# Minibinder mutants against a YceI-like protein

The target is a lipid/polyisoprenoid-binding YceI-like domain-containing protein from Flavobacteriaceae.

Target sequence: MQRFITLFFICLYFIGYTQESSIDFVIKNVGVNVDGHFNTFAIQANISKEGRLERITSTIEVKSIETGIDSRDEHILKEDYFDAEKHKSIALKSTKINKLDTGSFEVVANLTIKGKTKTISIPVMLQKIKGYYKITANFEINRKDFGVGGGSFVLGKTVKITVVHYQDL

Starting binder: GILDAIIDEVADLLYDNMALDPAQQRAANRLLRRLLRLSGSPAAYRRVQRRRRRARRRARARARDPAYQREQRRRRQRQ

Predicted structure:
């Protein structure tokens, strides 16, 4: 009787340490960093039995954007920026994945923002941890390639992106 | 021109959109002063001053709003 209760609490303890995935970005406005993230997104990675990253897909709900100022978040959704009424999702689909080293990959992917699709290359790290995979990526995009805020004179072009994704085995 | 467009964008960020944190507000104020000096345009200066006056009126009206006053008290109690 007591052995089953003890085992149950041990299992609950391990489940409580599961990490949440995140998509964060930084861009300069008037020369000062704006930090932001998306709250609603999906990331799926296909990983072989041998631990090779074979495919990544992702979708992001544009309206889930947060930068810490509500009026700025509303402004970013307008026609000159994301035009979120018309373009509700950001999508990424890998087209080719090259292994660089153990746990290190070059992901060539099609990124679609505001209805424009561009091919990009993303360095991705994959770690196998007890019970899950951890996938991390740090990369940059040029917002003007997608027509996001193209009329702004003071918004920086370069968006620095950090992704941390956790996925069960 | 381009200079007028930049002046109007920075003024809009400062006074109409309220889309800047304090550090960005300071940077935008410095930039706006420089742009107005470079422009030398009385019309550009007047457009900026109208935006500034409107923003001040909105801020005074908000400060008198009871819901806003309750929110400010909650923030101070948390510090």

None of these binders was made or assayed, so all structures and binding effects are predictions.

## 1. E9G + Q24T

Binder E9, in helix 1, hydrogen-bonded to target S152 and the F153 backbone and lay against V154. Binder Q24, in helix 2, touched target V32 and hydrogen-bonded to R72. The mutant was a poorer predicted binder than the starting design, which remained the working design. It could not be placed reliably on the target, perhaps because two polar anchors were shortened at once.

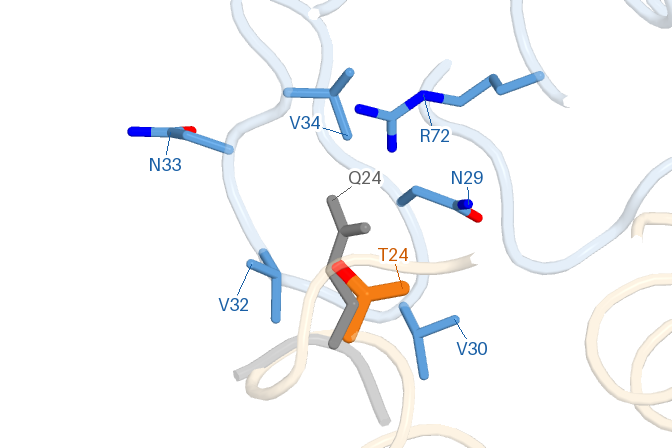
Q24T beside target N29, V32 and R72, with the old side chain gray, the new one orange and target residues blue. Each close-up shows one of several predicted models, with close polar atoms joined by dashes; the text counts only contacts that most of the models share.

## 2. E9H + A27K

Histidine replaced the hydrogen-bonding E9, and lysine replaced A27, a helix 2 residue that grazed target V30 and V32. The calculation strongly disfavored this pair and gave no dependable binding mode. Histidine may be a poor substitute for the carboxylate, and a long, charged lysine may not suit two valines.

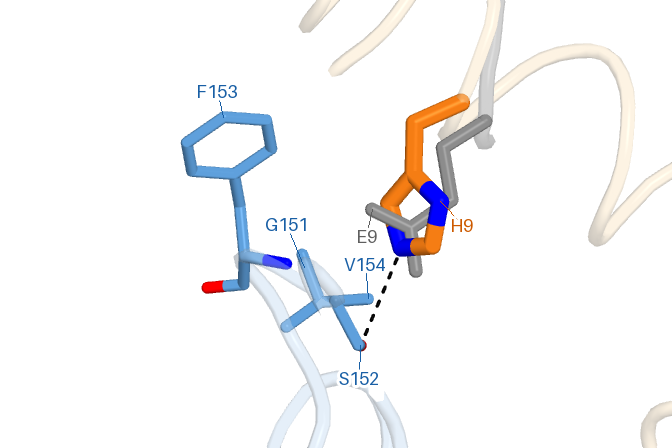
E9H with target S152, F153 and V154.

## 3. R64K + E71Q

Binder R64 in helix 3 and E71 in helix 4 had no lasting contact with the target. Predicted binding was essentially unchanged, and neither change was kept. The new residues also stayed off the interface, which likely explains the indifference.

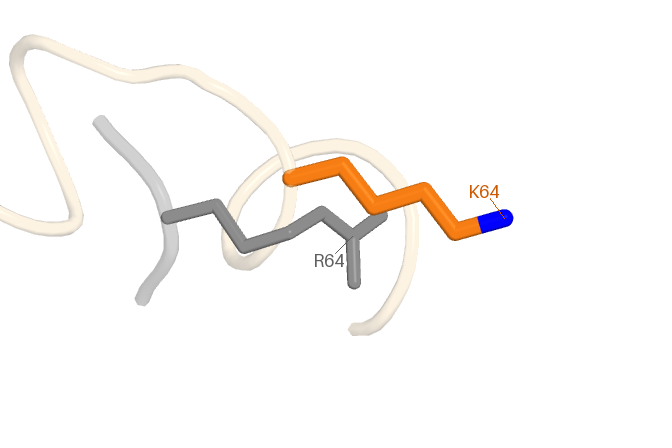
R64K, with no target residue close enough to draw.

## 4. I6M + A43E

Binder I6, in helix 1, rested against target F153, while A43 in helix 3 made no persistent contact. The mutant came out about level in the calculation, so the working design stood. M6 still met F153 and E43 stayed clear of the target, suggesting that either hydrophobic side chain at position 6 could serve the aromatic ring.

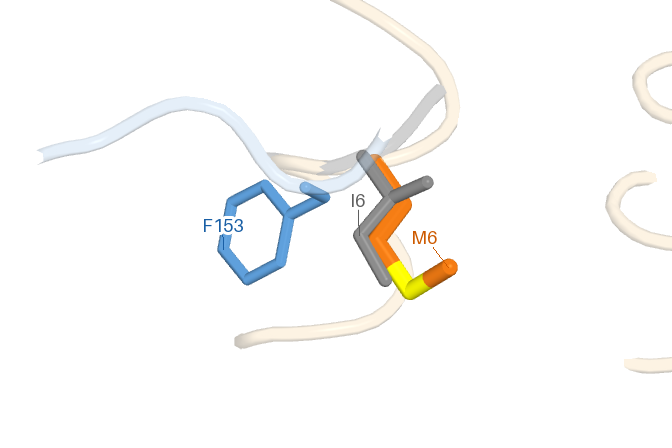
I6M next to target F153.

## 5. E9R + L20F

The charge of binder E9, the partner of target S152 and F153, was reversed. L20, in the loop between helices 1 and 2, had only brushed target N29 and I69. This was a poorer predicted binder, with no trustworthy pose. Arginine cannot accept hydrogen bonds as glutamate does, though the bulkier loop residue could also have been responsible.

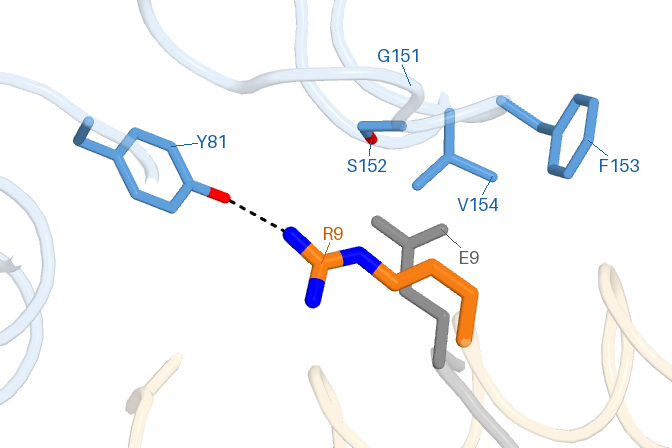
E9R among target Y81, S152, F153 and V154.

## 6. I6K + L31T

Binder I6 lay on target F153, and L31 in helix 2 skimmed target V30 and V154. The calculation disfavored the mutant and left its placement uncertain. Both changes put polar groups where hydrophobic side chains had faced nonpolar ones, which may have weakened that patch.

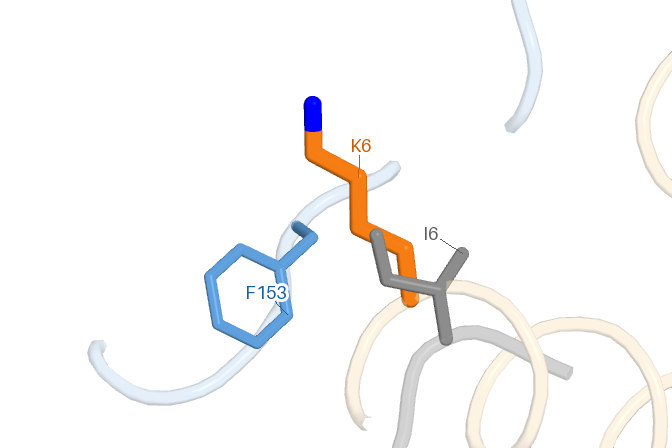
I6K alongside target F153.

## 7. I2R + A5P

Binder I2 and A5, near the start of helix 1, both leaned on target F153. Predicted binding hardly moved, and the changes were not adopted. R2 lost the contact while P5 retained it. The I2 contact thus seemed dispensable, and proline may have been tolerated because it sat so near the helix's beginning.

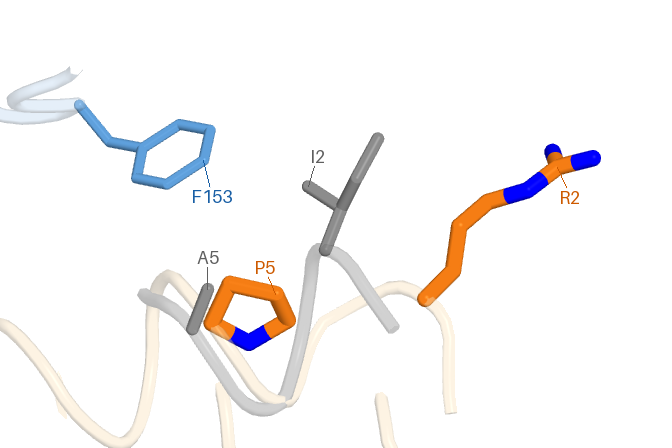
I2R and A5P with target F153.

## 8. I6M + Q24E

Methionine again replaced binder I6 beside target F153, and glutamate replaced Q24, which touched target V32 and hydrogen-bonded to R72. The mutant was a much better predicted binder and became the working design.

E24 formed a salt bridge with target R72, hydrogen-bonded to N29 and lay against V32 and V34, while M6 stayed on F153. Binder A19 shifted from target R72 to I69, and binder M18 and A27 gained contacts with target H75 and V30, respectively. Since I6M had made little difference in mutant 4, Q24E was the likelier cause: it kept glutamine's reach and added a charge complementary to the arginine.

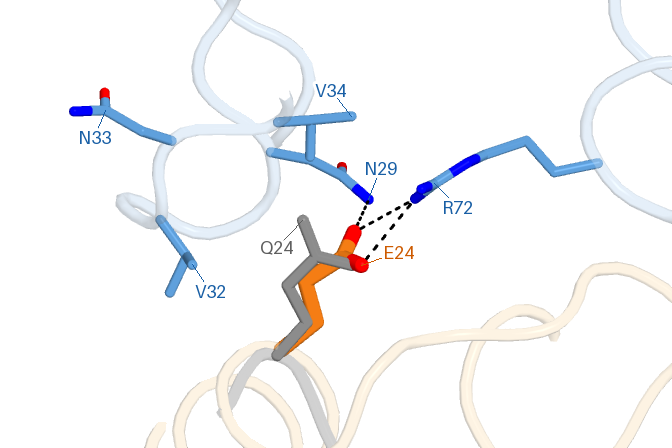
Q24E with target N29, V32, V34 and R72.

## 9. M18G + E24S

Binder M18, in the loop, lay against target R72 and H75, and E24 held the salt bridge to R72. The calculation strongly disfavored shortening both. G18 only grazed target I69 and S71, and S24 just reached V30 and V32. Losing the salt bridge and the bond to target N29 probably hurt, although the loop change may have added to the cost.

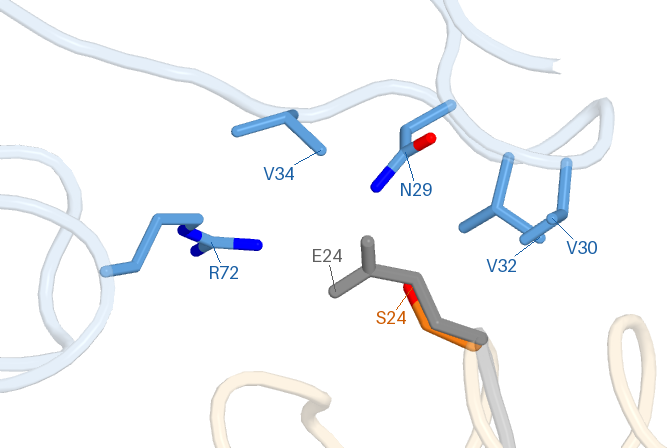
E24S near target N29, V32, V34 and R72.

## 10. E9N + A27P

Binder E9 was hydrogen-bonded to target S152 and the F153 backbone, and A27 sat against target V30. This mutant was a far poorer predicted binder. N9 kept the backbone bond but lost the one to S152, P27 made only glancing contact with V30 and V32, and the binder's loop rearranged. A proline within helix 2 could have distorted it, and asparagine lacks glutamate's length and charge.

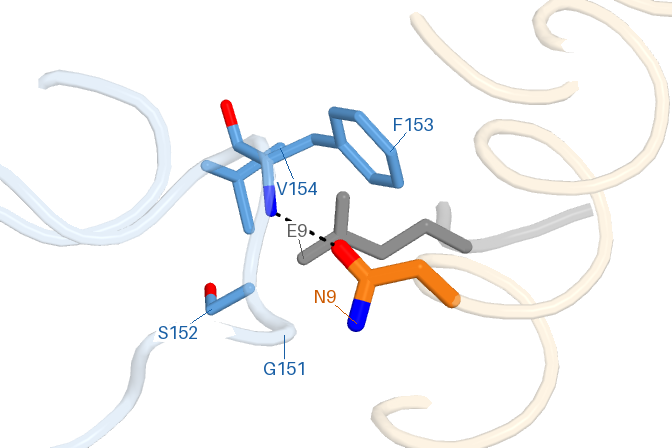
E9N beside target S152, F153 and V154.

## 11. A28V + L31M

In helix 2, binder A28 lightly touched target V30, and L31 lightly touched V30 and V154. The pair was heavily disfavored by the calculation. Yet both new residues made fuller contact with those same valines, so the contacts did not explain the result. More hydrophobic contact need not mean better predicted binding.

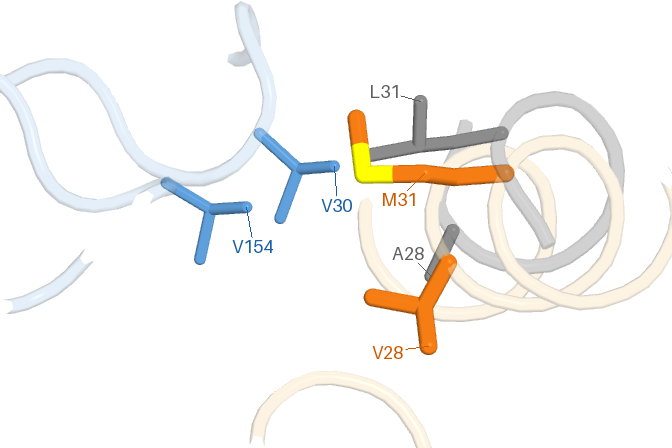
A28V and L31M facing target V30 and V154.

## 12. A19N + A23S

Binder A19, in the loop, rested on target I69, and A23 in helix 2 brushed target V32. The calculation rated the mutant about equal to the working design, which was retained. N19 hydrogen-bonded to target S71 and R72, while S23 stayed marginal and binder M18 lost target H75. The new bonds may merely have offset lost packing and the cost of shedding water.

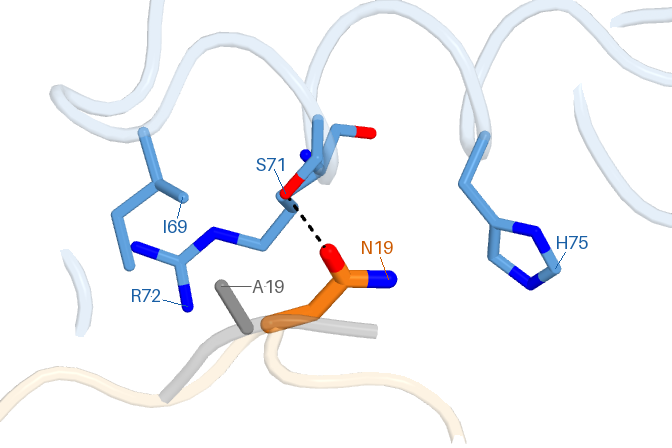
A19N among target I69, S71, R72 and H75.

## 13. L13I + L20N

Binder L13, in helix 1, had faint contacts with target N29, V30 and V154, as L20 did with N29 and I69. Predicted binding was much poorer. I13 kept the same light contacts and N20 settled against target I69, but binder A19 lost I69 and binder E24 lost target V34. The leucines may have helped position the loop and helix 2, despite touching the target so little.

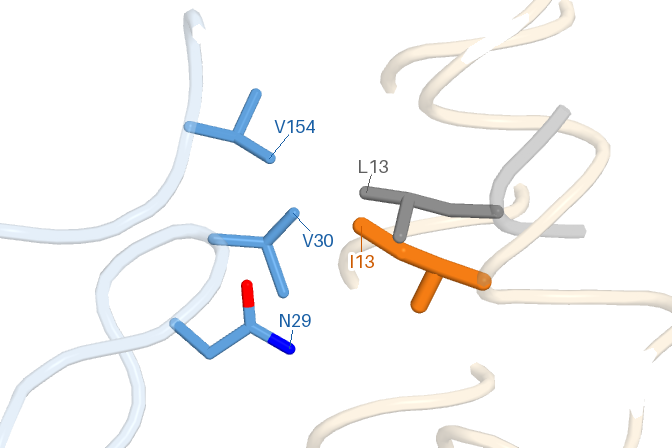
L13I with target N29, V30 and V154.

## 14. L20A + A27V

Binder L20, at the fringe of target N29 and I69, was shortened, and A27, against target V30, was enlarged. The calculation strongly disfavored the result. V27 reached target V30 and V32, and A20 took over target I69 from binder A19. As in mutant 13, binder residues 17 and 18 gained backbone bonds to target S71 and R72. That shared shift suggested a structural role for L20, though valine might also have crowded helix 2.

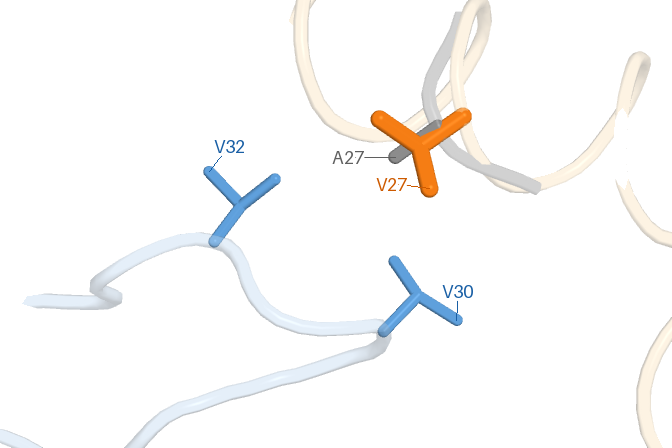
A27V next to target V30 and V32.

## 15. I2L + N17K

In the working design, binder I2 only skimmed target F153, and the loop residue N17 only skimmed target S71. This was neither a better nor a poorer predicted binder, and it was set aside. L2 met F153 more fully and K17 lay against target H75, but these contacts were apparently too peripheral to matter.

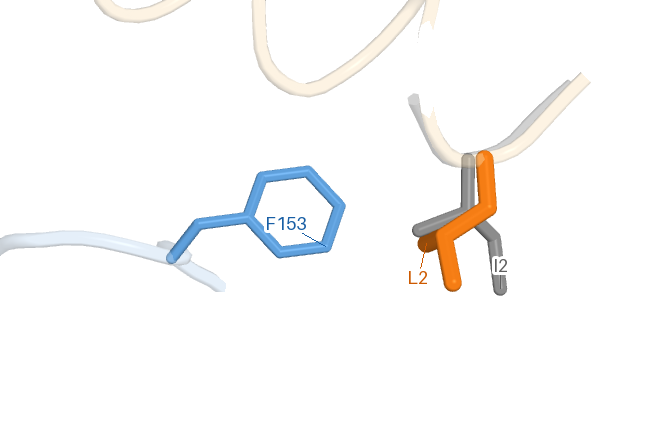
I2L beside target F153.

## 16. M6A + L31G

Binder M6 sat against target F153, and L31 lay at the edge of target V30 and V154. Trimming both gave a poorer predicted binder. A6 still touched F153, G31 lost contact, and the binder's loop let go of target H75 and I69. Less hydrophobic surface, or glycine's tendency to loosen a helix, could account for the decline.

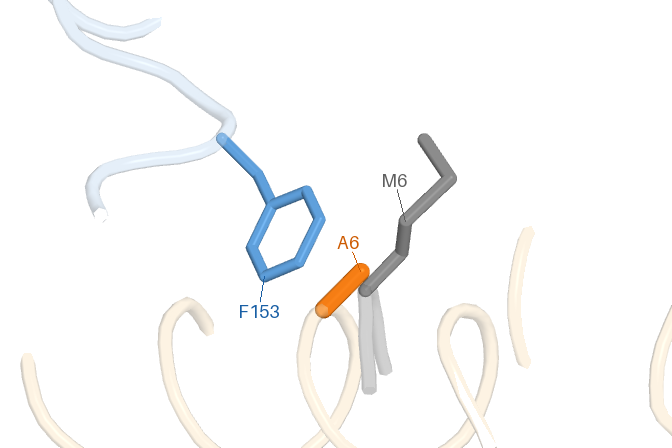
M6A with target F153.

## 17. E9R + A27V

Arginine replaced binder E9 at target S152 and F153, and valine replaced A27 at target V30. The mutant was strongly disfavored, and the calculation found no reliable pose. Each change had appeared in an earlier disfavored pair but never alone, so the loss could reflect missing hydrogen bonds, crowding or both.

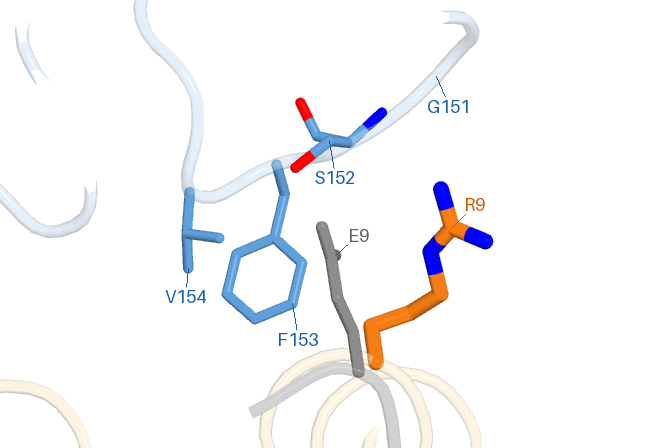
E9R near target S152, F153 and V154.

## 18. M18D + A19I

In the binder's loop, M18 lay against target R72 and H75, and A19 against target I69. The calculation favored this mutant, and it became the working design.

The backbone of D18 hydrogen-bonded to target S71. I19 made a backbone bond to target R72, and its side chain took over the contacts with R72 and H75. Isoleucine may cover that helical surface better than alanine or asparagine. Aspartate's charge could suit the nearby arginine, although it formed no salt bridge, and neither change was tried alone.

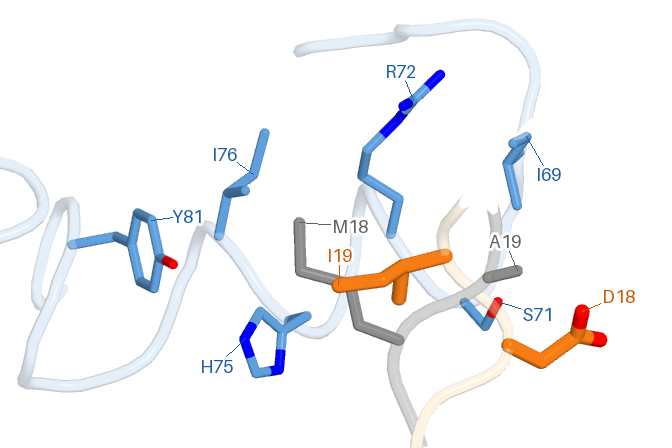
M18D and A19I with target I69, S71, R72 and H75.

## What the target wants from a binder

The best design overall was mutant 18, carrying I6M + M18D + A19I + Q24E. It was a far better predicted binder than the start, with a confidently modelled interface that also included a salt bridge from binder R78 to target D70.

Final binder: GILDAMIDEVADLLYDNDILDPAEQRAANRLLRRLLRLSGSPAAYRRVQRRRRRARRRARARARDPAYQREQRRRRQRQ

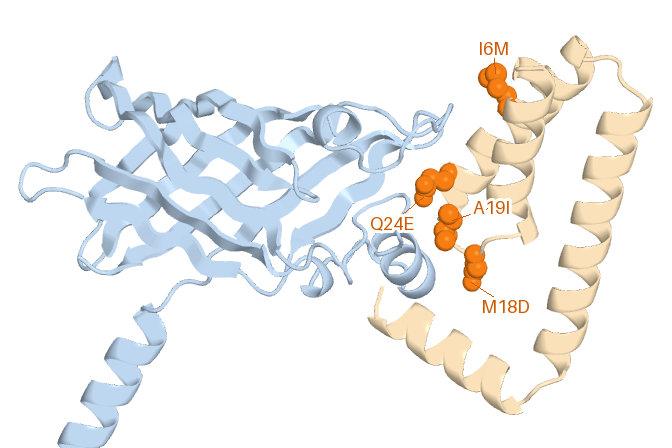
The final complex, with the target pale blue, the binder pale orange and the side chains that differ from the start as orange spheres.

The predictions favored two glutamates on the binder: E24, reaching target R72 and N29 across V32 and V34, and E9, hydrogen-bonding to target S152 and the F153 backbone. Around target F153 they favored nonpolar helix 1 residues, with methionine or isoleucine at position 6, while positions 2 and 5 were more forgiving. In the binder's loop, they favored D18 together with a hydrophobic I19, providing backbone bonds to target S71 and R72 and cover for R72 and H75.

The predictions also favored keeping a small alanine at binder position 27, against target V30, and leucines at 20 and 31. Every mutant that altered binder position 9, 20, 27 or 31 was disfavored, although each carried a second change. On that evidence, the things to avoid are removing either glutamate, enlarging the alanines that face target V30, and assuming that a lightly touching leucine is free to replace.